# Nanobody substitutions at a sheet-and-loop site on an elongation factor-like protein

The site on this translation elongation factor-like protein from the Parcubacteria group posed a problem of mixed chemistry. Its strands and loops placed aliphatic side chains and tyrosines beside histidines, a lysine and a glutamate, so a binder had to cover nonpolar surface while leaving polar groups either paired or solvated.

Target sequence: MKPIGKVTHYYGKLGVAIIKLQDELKLGDRIRIEKGERVFDQEVASLHKNYQPIERAGAGDEVGVKVAEKTQEGAIVVLLGEGE

Starting nanobody sequence: QVQLVESGGGLVQAGGSLRLSCAASERTLRIYSMGWFRQAPGKEREFVAAINLWDGSTDYADSVKGRFTISRDNNKNTISLQMNSLKPEDTAVYYCAALRDDGSMRRPSNIDHWGQGTQVTVSS

Structure prediction before any mutation:
């Protein structure tokens, strides 16, 4: 399991987390989003940069990701490997 | 901090057109909506138009609907307001506005960032 970013904002009406990346993230990746007791896993089905859909982003990018559950600023984003 | 810079104001005869632009100083996904307000002498600042930067949905004050069109260019981090069929009543200082959290731009108290304004004057 590898930390790849941190949530910097969450839009509740859109269901979108804004994530500052420390490493690569791609459509289809499985991620864990966690802060305290709130933890959930999901596949990345939407990824936005500059308000536009993209397929991948890298370290230093700020991206929007549609998330299955509520999250908040400060949540850690972890890339899940196969079988994790 | 986000800074908003307006351009495109000026003097135009009634029935004419102007296009306003507003550039945000930062590339960030933490702006939910942008839009325009205006303030005529002796009047309260009033909502004109807004656009959601995430889904492109728009909102217009009744007094400008059908005459004004708001648009966005996310590649340039700007919004524009095309103002057609201008009337003397449209004379005002036009302010760009940005809202960082989901909410309504119609309430000035919700606005997080304001531009310095650009004068639009419509002569008869």
């Amino acid at each position: 399991m590898k930390p790849i970013g941190k949530v910097t904002h969450y839009y509740g009406k859109l269901g979108v987390a804004i994530i500052k990346l420390q490493d690569e993230l791609k459509l289809g990746d499985r991620i864990r989003i966690e802060k305290g007791e709130r933890v959930f896993d999901q596949e990345v089905a939407s990824l936005h940069k500059n308000y536009q859909p993209i397929e991948r982003a890298g370290a230093g990018d700020e991206v929007g990701v549609k998330v299955a559950e509520k999250t908040q600023e400060g949540a850690i984003v972890v890339l899940l490997g196969e079988g994790e | 901090q986000v800074q908003l810079v307006e351009s495109g104001g000026g003097l135009v005869q009634a029935g004419g057109s102007l296009r306003l632009s507003c550039a945000a100083s930062e590339r960030t996904l933490r702006i939910y909506s942008m839009g325009w307000f205006r303030q005529a002498p002796g009047k309260e600042r009033e909502f004109v138009a807004a656009i959601n930067l995430w889904d492109g949905s728009t909102d217009y004050a009744d007094s400008v609907k059908g005459r004004f069109t708001i648009s966005r260019d996310n590649n340039k981090n700007t919004i524009s307001l095309q103002m057609n069929s201008l009337k003397p009543e449209d004379t005002a200082v036009y302010y760009c506005a940005a809202l960082r959290d989901d909410g309504s731009m119609r309430r000035p108290s919700n606005i997080d960032h304001w531009g310095q304004g650009t004068q639009v004057t419509v002569s008869s």

All structures and effects on binding were computed predictions rather than measurements. Numbering runs sequentially along each chain, not by an antibody scheme, and residues belong to the binder unless assigned to the target. A script chose the substitutions, and each design was compared with the template, meaning the best design up to that point.

## 1. Tyr32Leu, Leu53Gln and Trp54Ile

In the starting design, Tyr32 of CDR1 lay against target Tyr11 and Leu14. In CDR2, Leu53 touched target Tyr51, while Trp54 spanned target Tyr11, Leu14, Val16, Ile18, His48 and Tyr51. The predicted outcome was a loss of binding, and the starting design remained the template. The variant could not be placed reliably on the target. Smaller aliphatic side chains may have been unable to cover the surface that the aromatic rings had occupied.

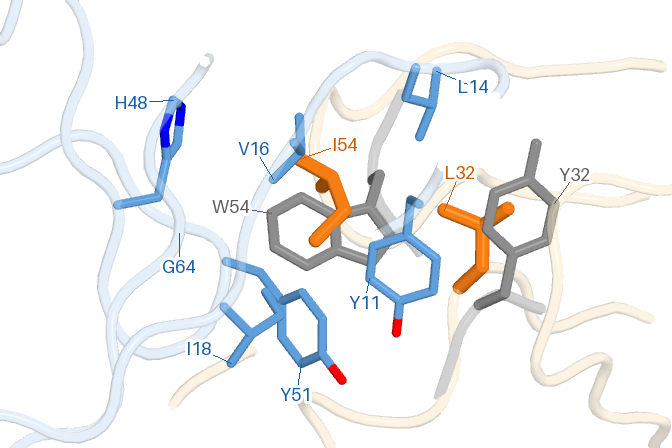
Trp54Ile and Tyr32Leu are shown near target Tyr11, Leu14 and Tyr51, with old side chains gray, new ones orange and target residues blue. In every panel, a dashed line is a polar contact in that particular model; the description keeps to bonds found in a majority of the models.

## 2. Tyr32Ser and Trp54Thr

This design replaced the same aromatics, which shared target Tyr11 and Leu14, but left Leu53 alone. For this variant, the computed strength of binding shrank. No dependable binding geometry emerged, though short hydroxyl-bearing side chains would plausibly leave the nonpolar patch exposed.

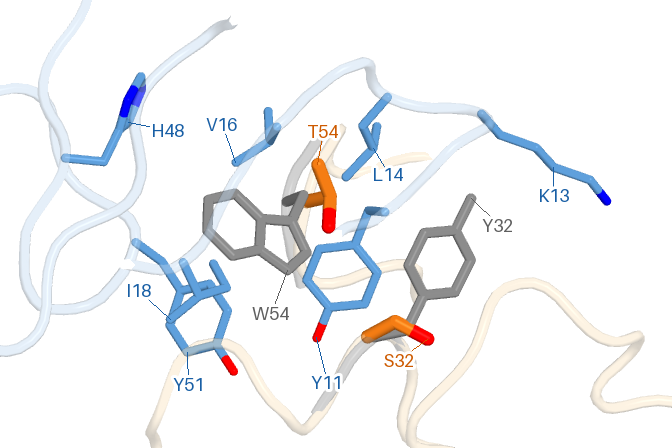
Trp54Thr and Tyr32Ser are overlaid on the template's pose near target Tyr11, Leu14 and Val16.

## 3. Leu29Ile, Arg30Gly and Leu53Gly

Leu29 of CDR1 nestled among target Ile18, Asn50, Tyr51, Glu62 and Val63, with backbone hydrogen bonds to target Tyr11 and Glu62. Arg30 rested against target His9, and Leu53 against target Tyr51. The variant lost predicted affinity, and its position was uncertain. The glycines may have loosened both loops, or the branching of isoleucine may have fitted poorly.

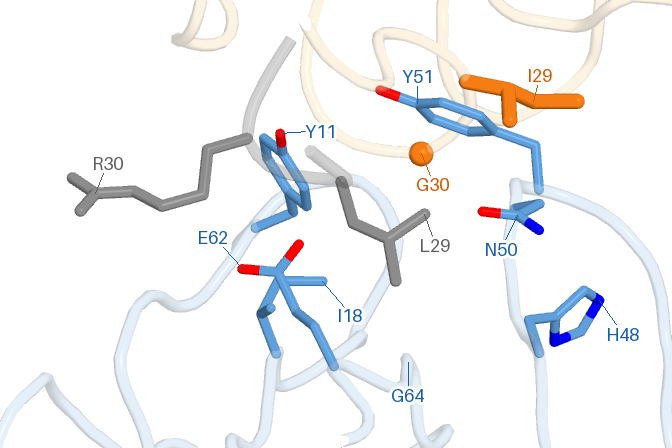
Leu29Ile and Arg30Gly are overlaid on the template's pose near target Ile18, Tyr51 and Glu62.

## 4. Arg30Tyr, Ile31Arg and Arg100Trp

Arg30 touched target His9, and Ile31 made backbone hydrogen bonds to target Tyr11 and Tyr51. The backbone of Arg100, in CDR3, also bonded to target Tyr11. The modelled outcome was no real change in binding, and the template was retained.

The contacts nevertheless changed. Tyr30 settled against target Ile18, Asn50, Tyr51 and Glu62, hydrogen bonding to the target backbone at Asn50 and Glu62. Arg31 kept the backbone bond to target Tyr51, and Trp100 met target His9. Thr28 lost its bonds to target Tyr51 and Glu62, and Leu29 its bond to target Tyr11. CDR1 appeared to have traded one arrangement for another of similar worth.

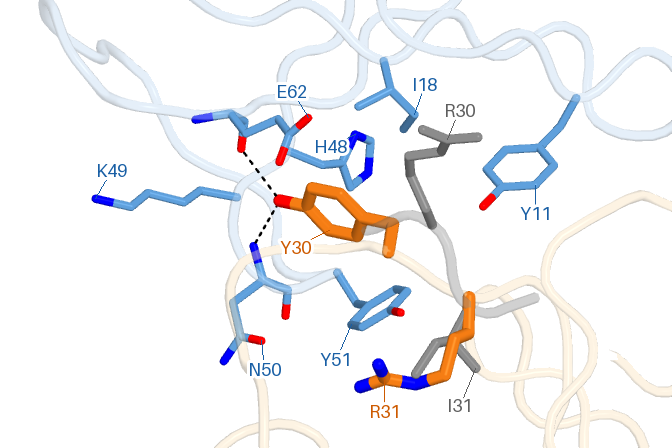
Arg30Tyr and Ile31Arg are shown with target Ile18, Asn50, Tyr51 and Glu62.

## 5. Leu29Phe and Trp54Met

Leu29 and Trp54 both touched target Ile18 and Tyr51, from different loops. For this variant, the predicted strength of binding shrank, and no clear placement was found. Both replacements were hydrophobic, which suggested that shape mattered as well as nonpolar character at one or both positions.

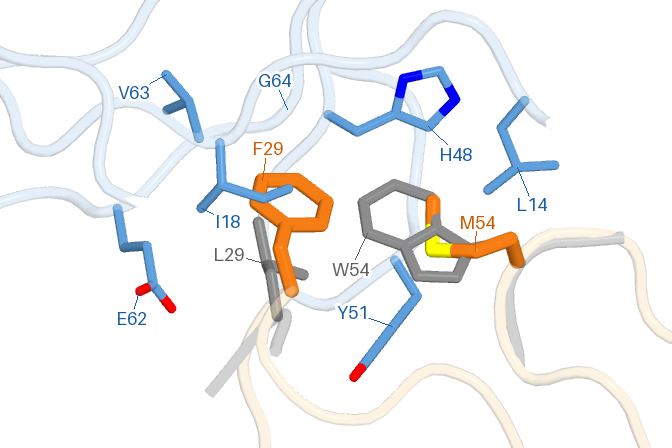
Leu29Phe and Trp54Met are overlaid on the template's pose near target Ile18, His48 and Tyr51.

## 6. Asp101Asn and Asp102Gly

In CDR3, Asp101 hydrogen bonded to target His9, while Asp102 lay against target Lys13 and bonded to the backbone of target Gly12 and Lys13. The variant lost computed affinity, and its contacts could not be assigned. A carboxylate suits backbone amides beside a lysine, so removing Asp102 was a plausible cause, although it was not tested alone.

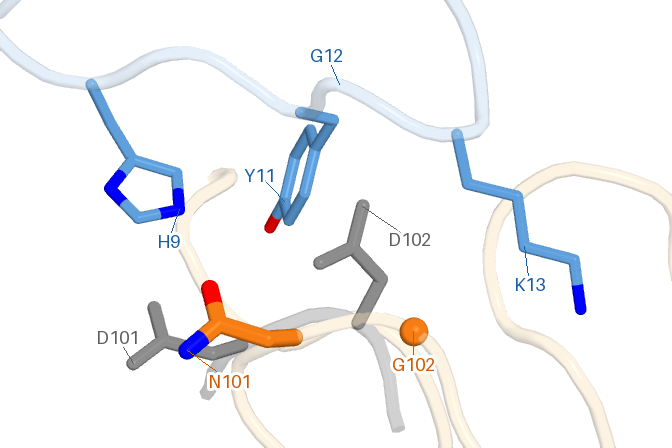
Asp102Gly and Asp101Asn are shown with target His9, Tyr11, Gly12 and Lys13.

## 7. Leu29Arg, Ile31Arg and Tyr32His

All three original residues engaged target Tyr11: Leu29 and Ile31 through backbone hydrogen bonds, and Tyr32 through packing. The predicted outcome was a loss of binding, with no trustworthy model of the complex. Burying a charge where Leu29 had met target Ile18 and Val63 may have been costly, even with target Glu62 nearby.

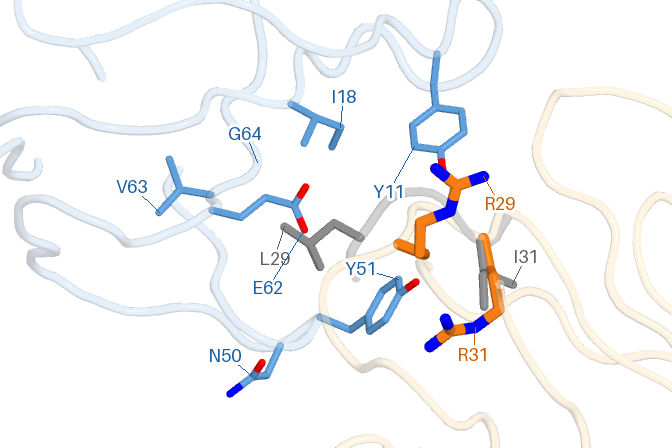
Leu29Arg and Ile31Arg are overlaid on the template's pose near target Tyr11, Ile18 and Glu62.

## 8. Asn52Tyr, Trp54Phe and Pro108Arg

Neither Asn52 in CDR2 nor Pro108 in CDR3 touched the target consistently, whereas Trp54 reached from target Leu14 to His48. For this variant, the modelled strength of binding shrank. Its orientation was unresolved. Phenylalanine may have been too small to replace the indole, but the other substitutions could also have disturbed the loops.

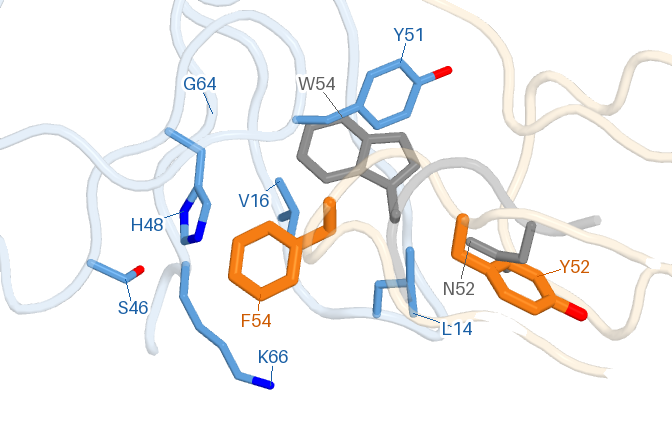
Trp54Phe and Asn52Tyr are shown with target Leu14, Val16, His48 and Tyr51.

## 9. Thr28His, Leu53Met and Asp102Trp

Thr28 of CDR1 hydrogen bonded to target Glu62 and, through its backbone, to target Tyr51, which Leu53 also touched. Asp102 engaged the target loop at Gly12 and Lys13. The variant lost predicted affinity and found no well-defined position. Bulky rings in place of small polar groups may have disrupted hydrogen bonding in both regions.

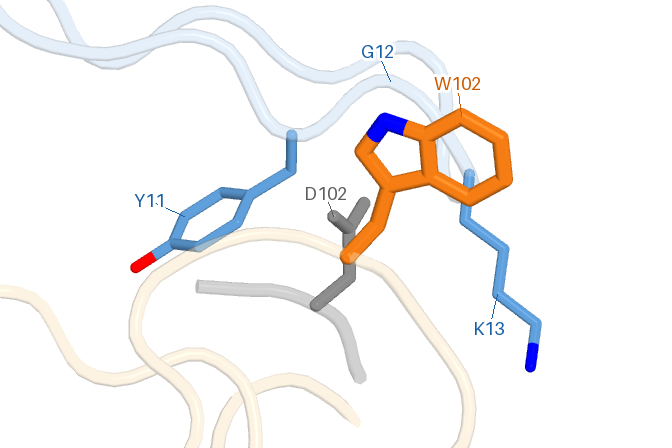
Asp102Trp is shown with target Tyr11, Gly12 and Lys13.

## 10. Arg27His, Leu53Val and Asp101Tyr

Arg27 of CDR1 only grazed target Asn50 and Glu62, Leu53 leaned on target Tyr51, and Asp101 bonded to target His9. The computed outcome was a loss of binding. The geometry was too uncertain to explain the result, though valine's shorter reach was one possibility.

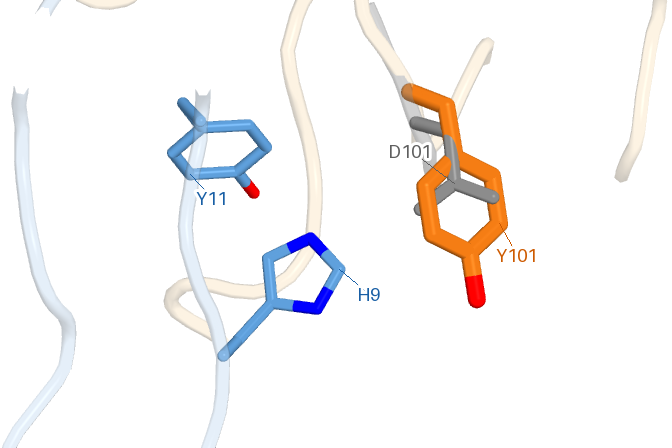
Asp101Tyr is shown with target His9 and Tyr11.

## 11. Leu29Tyr, Tyr32Val and Arg100Val

Leu29 sat by target Ile18 and Val63, Tyr32 covered target Tyr11 and Leu14, and the Arg100 backbone bonded to target Tyr11. For this variant, the expected strength of binding shrank. No reliable contacts could be read from it, but tyrosine may have been too large for the space that Leu29 had filled.

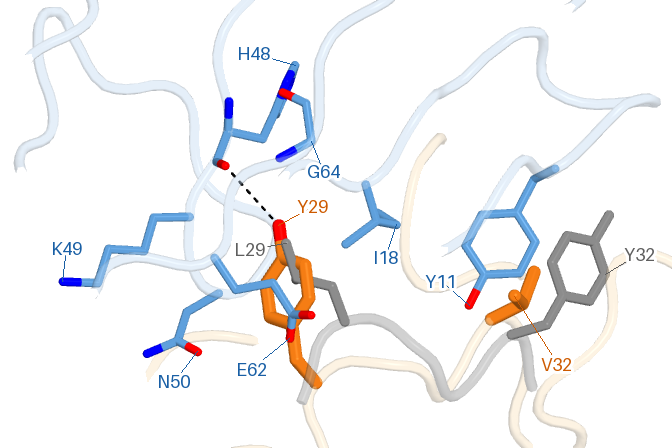
Leu29Tyr and Tyr32Val are shown with target Tyr11, Ile18, Asn50 and Glu62.

## 12. Tyr32Ala and Asn52Phe

Tyr32 lay against target Tyr11 and Leu14, while Asn52 had no lasting partner on the target. The variant gained a great deal of predicted affinity and became the template, carrying both substitutions forward.

Ala32 still touched target Tyr11 and added a backbone hydrogen bond to it, while Phe52 took over the contact with target Leu14. Arg27 now rested on target Asn50, Arg30 formed a salt bridge with target Glu62, and the Arg100 backbone bond moved from target Tyr11 to His9. Hydrogen bonds from framework Asn75 to target Gln52 and from Asp101 to target His9 disappeared.

Alanine may have let CDR1 sit closer to the target strand while phenylalanine replaced the lost nonpolar cover. Earlier designs with smaller residues at position 32 had lacked Phe52 and had also altered Leu29 or Trp54. Neither substitution could be credited alone.

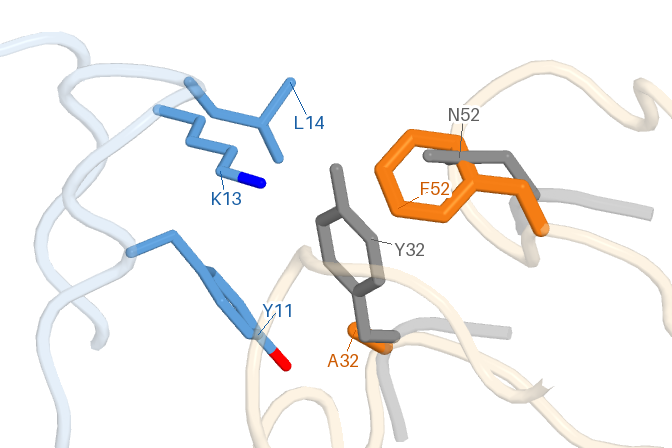
Tyr32Ala and Asn52Phe are shown with target Tyr11, Lys13 and Leu14.

## 13. Arg27Asn and Leu53Val

In the new template, Arg27 and Leu53 touched neighbouring loop residues of the target, Asn50 and Tyr51 respectively. The predicted outcome was a large loss of binding, and the variant could not be positioned with confidence. Shortening both side chains may have withdrawn support from that loop.

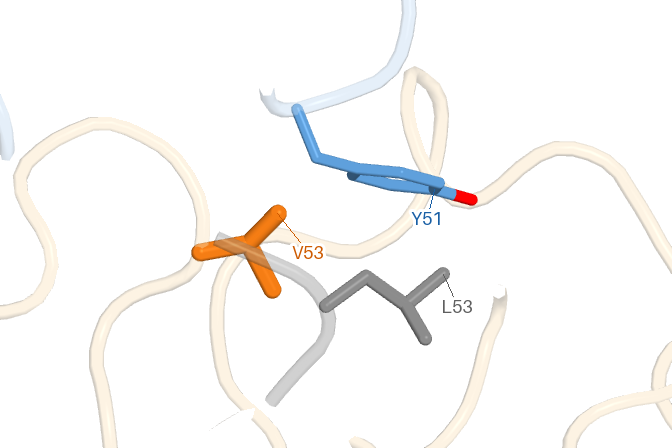
Leu53Val is shown with target Tyr51.

## 14. Thr28Arg and Arg30Thr

Thr28 hydrogen bonded to target Glu62, while Arg30 formed a salt bridge with that glutamate and lay along target Thr8 and His9. For this variant, the computed strength of binding shrank.

Arg28 took over the salt bridge, and both positions kept their backbone bonds. Thr30 touched target His9 and Ile18 but not Thr8, and Trp54 lost contact with target Val16. Pairing the glutamate from another position apparently did not compensate for the altered packing.

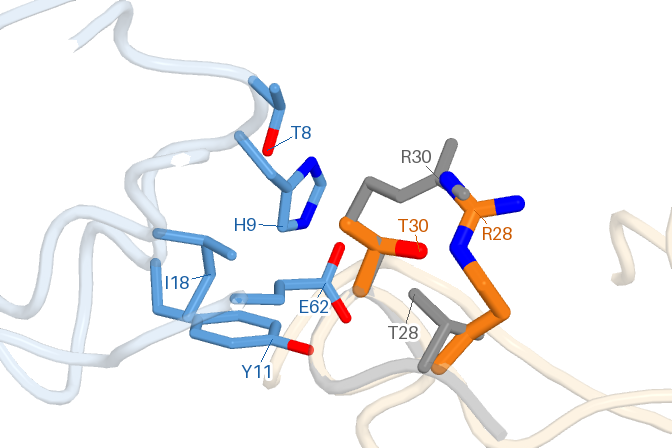
Arg30Thr and Thr28Arg are shown with target Thr8, His9, Ile18 and Glu62.

## 15. Thr28Lys, Arg30Asn and Asp102Asn

Thr28 and Arg30 both engaged target Glu62. Asp102 now touched target Tyr11 and Lys13 and bonded to the backbone of target Lys13 and Leu14. The variant lost much of its predicted affinity and had no settled placement. Neutralizing Arg30 and Asp102 may have weakened separate polar anchors at once.

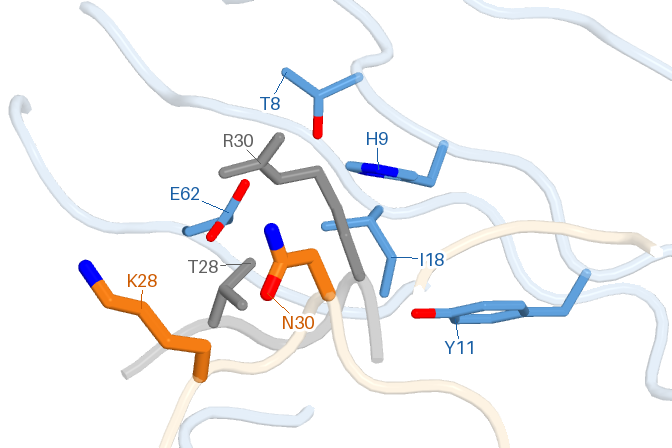
Arg30Asn and Thr28Lys are shown with target Thr8, His9, Tyr11 and Glu62.

## 16. Thr58Pro, Arg100Ser and Asn110Asp

Arg100 lay against target His9 and made a backbone hydrogen bond to it. Thr58 in CDR2 and Asn110 in CDR3 made no persistent contact. The modelled outcome was a gain in binding, and all three substitutions entered the template.

Ser100 kept the backbone bond without the packing, and neither Pro58 nor Asp110 engaged the target steadily. The contacts therefore did not explain the gain. Changes in loop conformation or overall charge may have contributed.

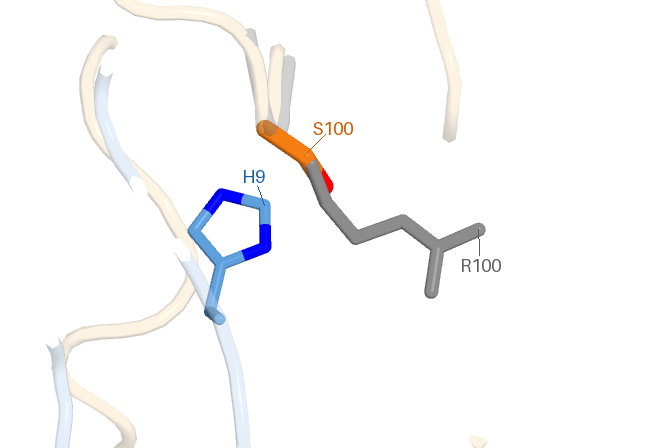
Arg100Ser is shown with target His9.

## 17. Leu29Gln, Trp54Val and Ser100Trp

Leu29 and Trp54 still covered the surface around target Ile18 and Tyr51, and the Ser100 backbone bonded to target His9. For this variant, the predicted strength of binding shrank sharply, leaving no credible arrangement to inspect. Trp100 had been tolerated in design 4, in a different setting, so lost hydrophobic packing at positions 29 and 54 seemed the likelier cause.

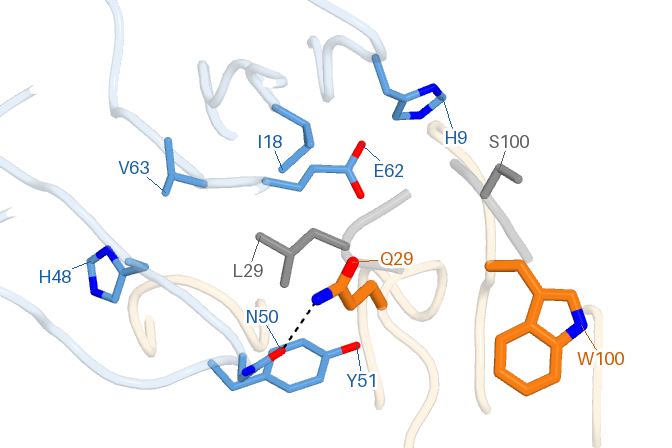
Leu29Gln and Ser100Trp are shown with target His9, Ile18, Tyr51 and Glu62.

## 18. Trp54Phe and Ser100Arg

Trp54 held its broad patch, including target Val16, Ile18 and His48, while Ser100 met target His9 through its backbone. The variant lost computed affinity by a wide margin.

Phe54 still touched target Tyr11, Leu14 and Tyr51 but no longer reached target Val16, Ile18 or His48. Arg100 kept the backbone bond to target His9 and added packing and further hydrogen bonding there. Because arginine had been compatible with the gain in design 12, the smaller ring was probably the main cause, although reverting Ser100 may have contributed.

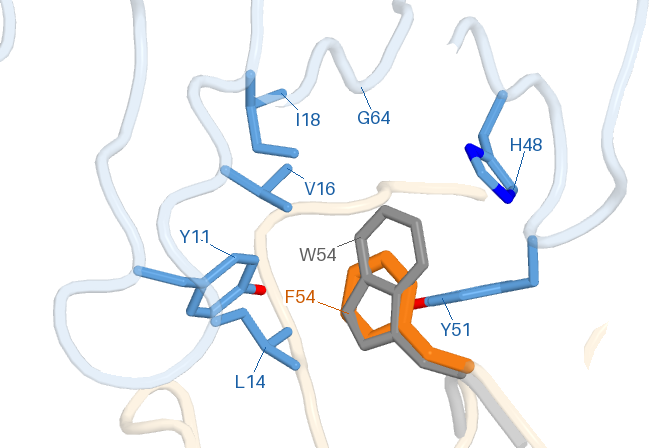
Trp54Phe is shown with target Tyr11, Leu14, Val16, Ile18, His48 and Tyr51.

## The best design and what the predictions favored

Design 16 was the best overall, carrying Tyr32Ala, Asn52Phe, Thr58Pro, Arg100Ser and Asn110Asp. Its predicted binding was far better than that of the starting design, and its interface was modelled with moderate confidence.

Final nanobody sequence: QVQLVESGGGLVQAGGSLRLSCAASERTLRIASMGWFRQAPGKEREFVAAIFLWDGSPDYADSVKGRFTISRDNNKNTISLQMNSLKPEDTAVYYCAALSDDGSMRRPSDIDHWGQGTQVTVSS

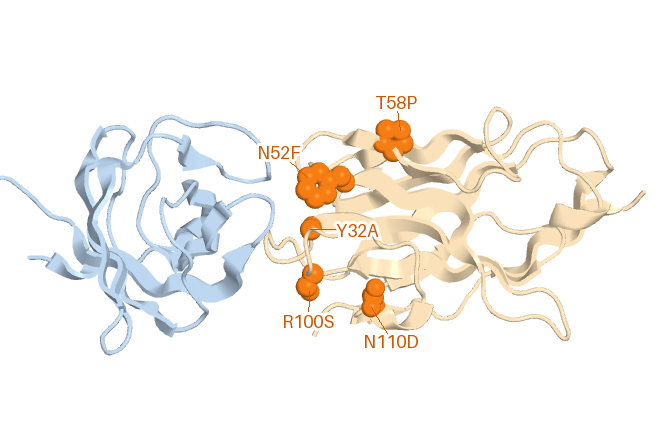
The whole final complex is shown with the target pale blue, the binder pale orange and the side chains that differ from the start as orange spheres.

No substitution was tested alone, so the preferences at individual positions remained inferences. The predictions favored a hydrophobic centre with leucine at position 29 and a full indole at 54, around target Ile18 and Tyr51, supported by Leu53. Every design that changed any of these fared worse. They also favored a small residue at 32 paired with phenylalanine at 52, which combined CDR1 backbone bonding to target Tyr11 with cover for target Leu14.

Around that centre, the favored polar groups were Thr28 and Arg30 for target Glu62, and a carboxylate at 102 for the target backbone at Lys13 and Leu14. Position 100 appeared to work mainly through its backbone, and serine sufficed. The predictions argued against shrinking Trp54, placing aromatic or polar side chains at 29, shortening Arg27 and Leu53 together, moving the salt bridge from position 30 to 28, or giving up the charge at 102.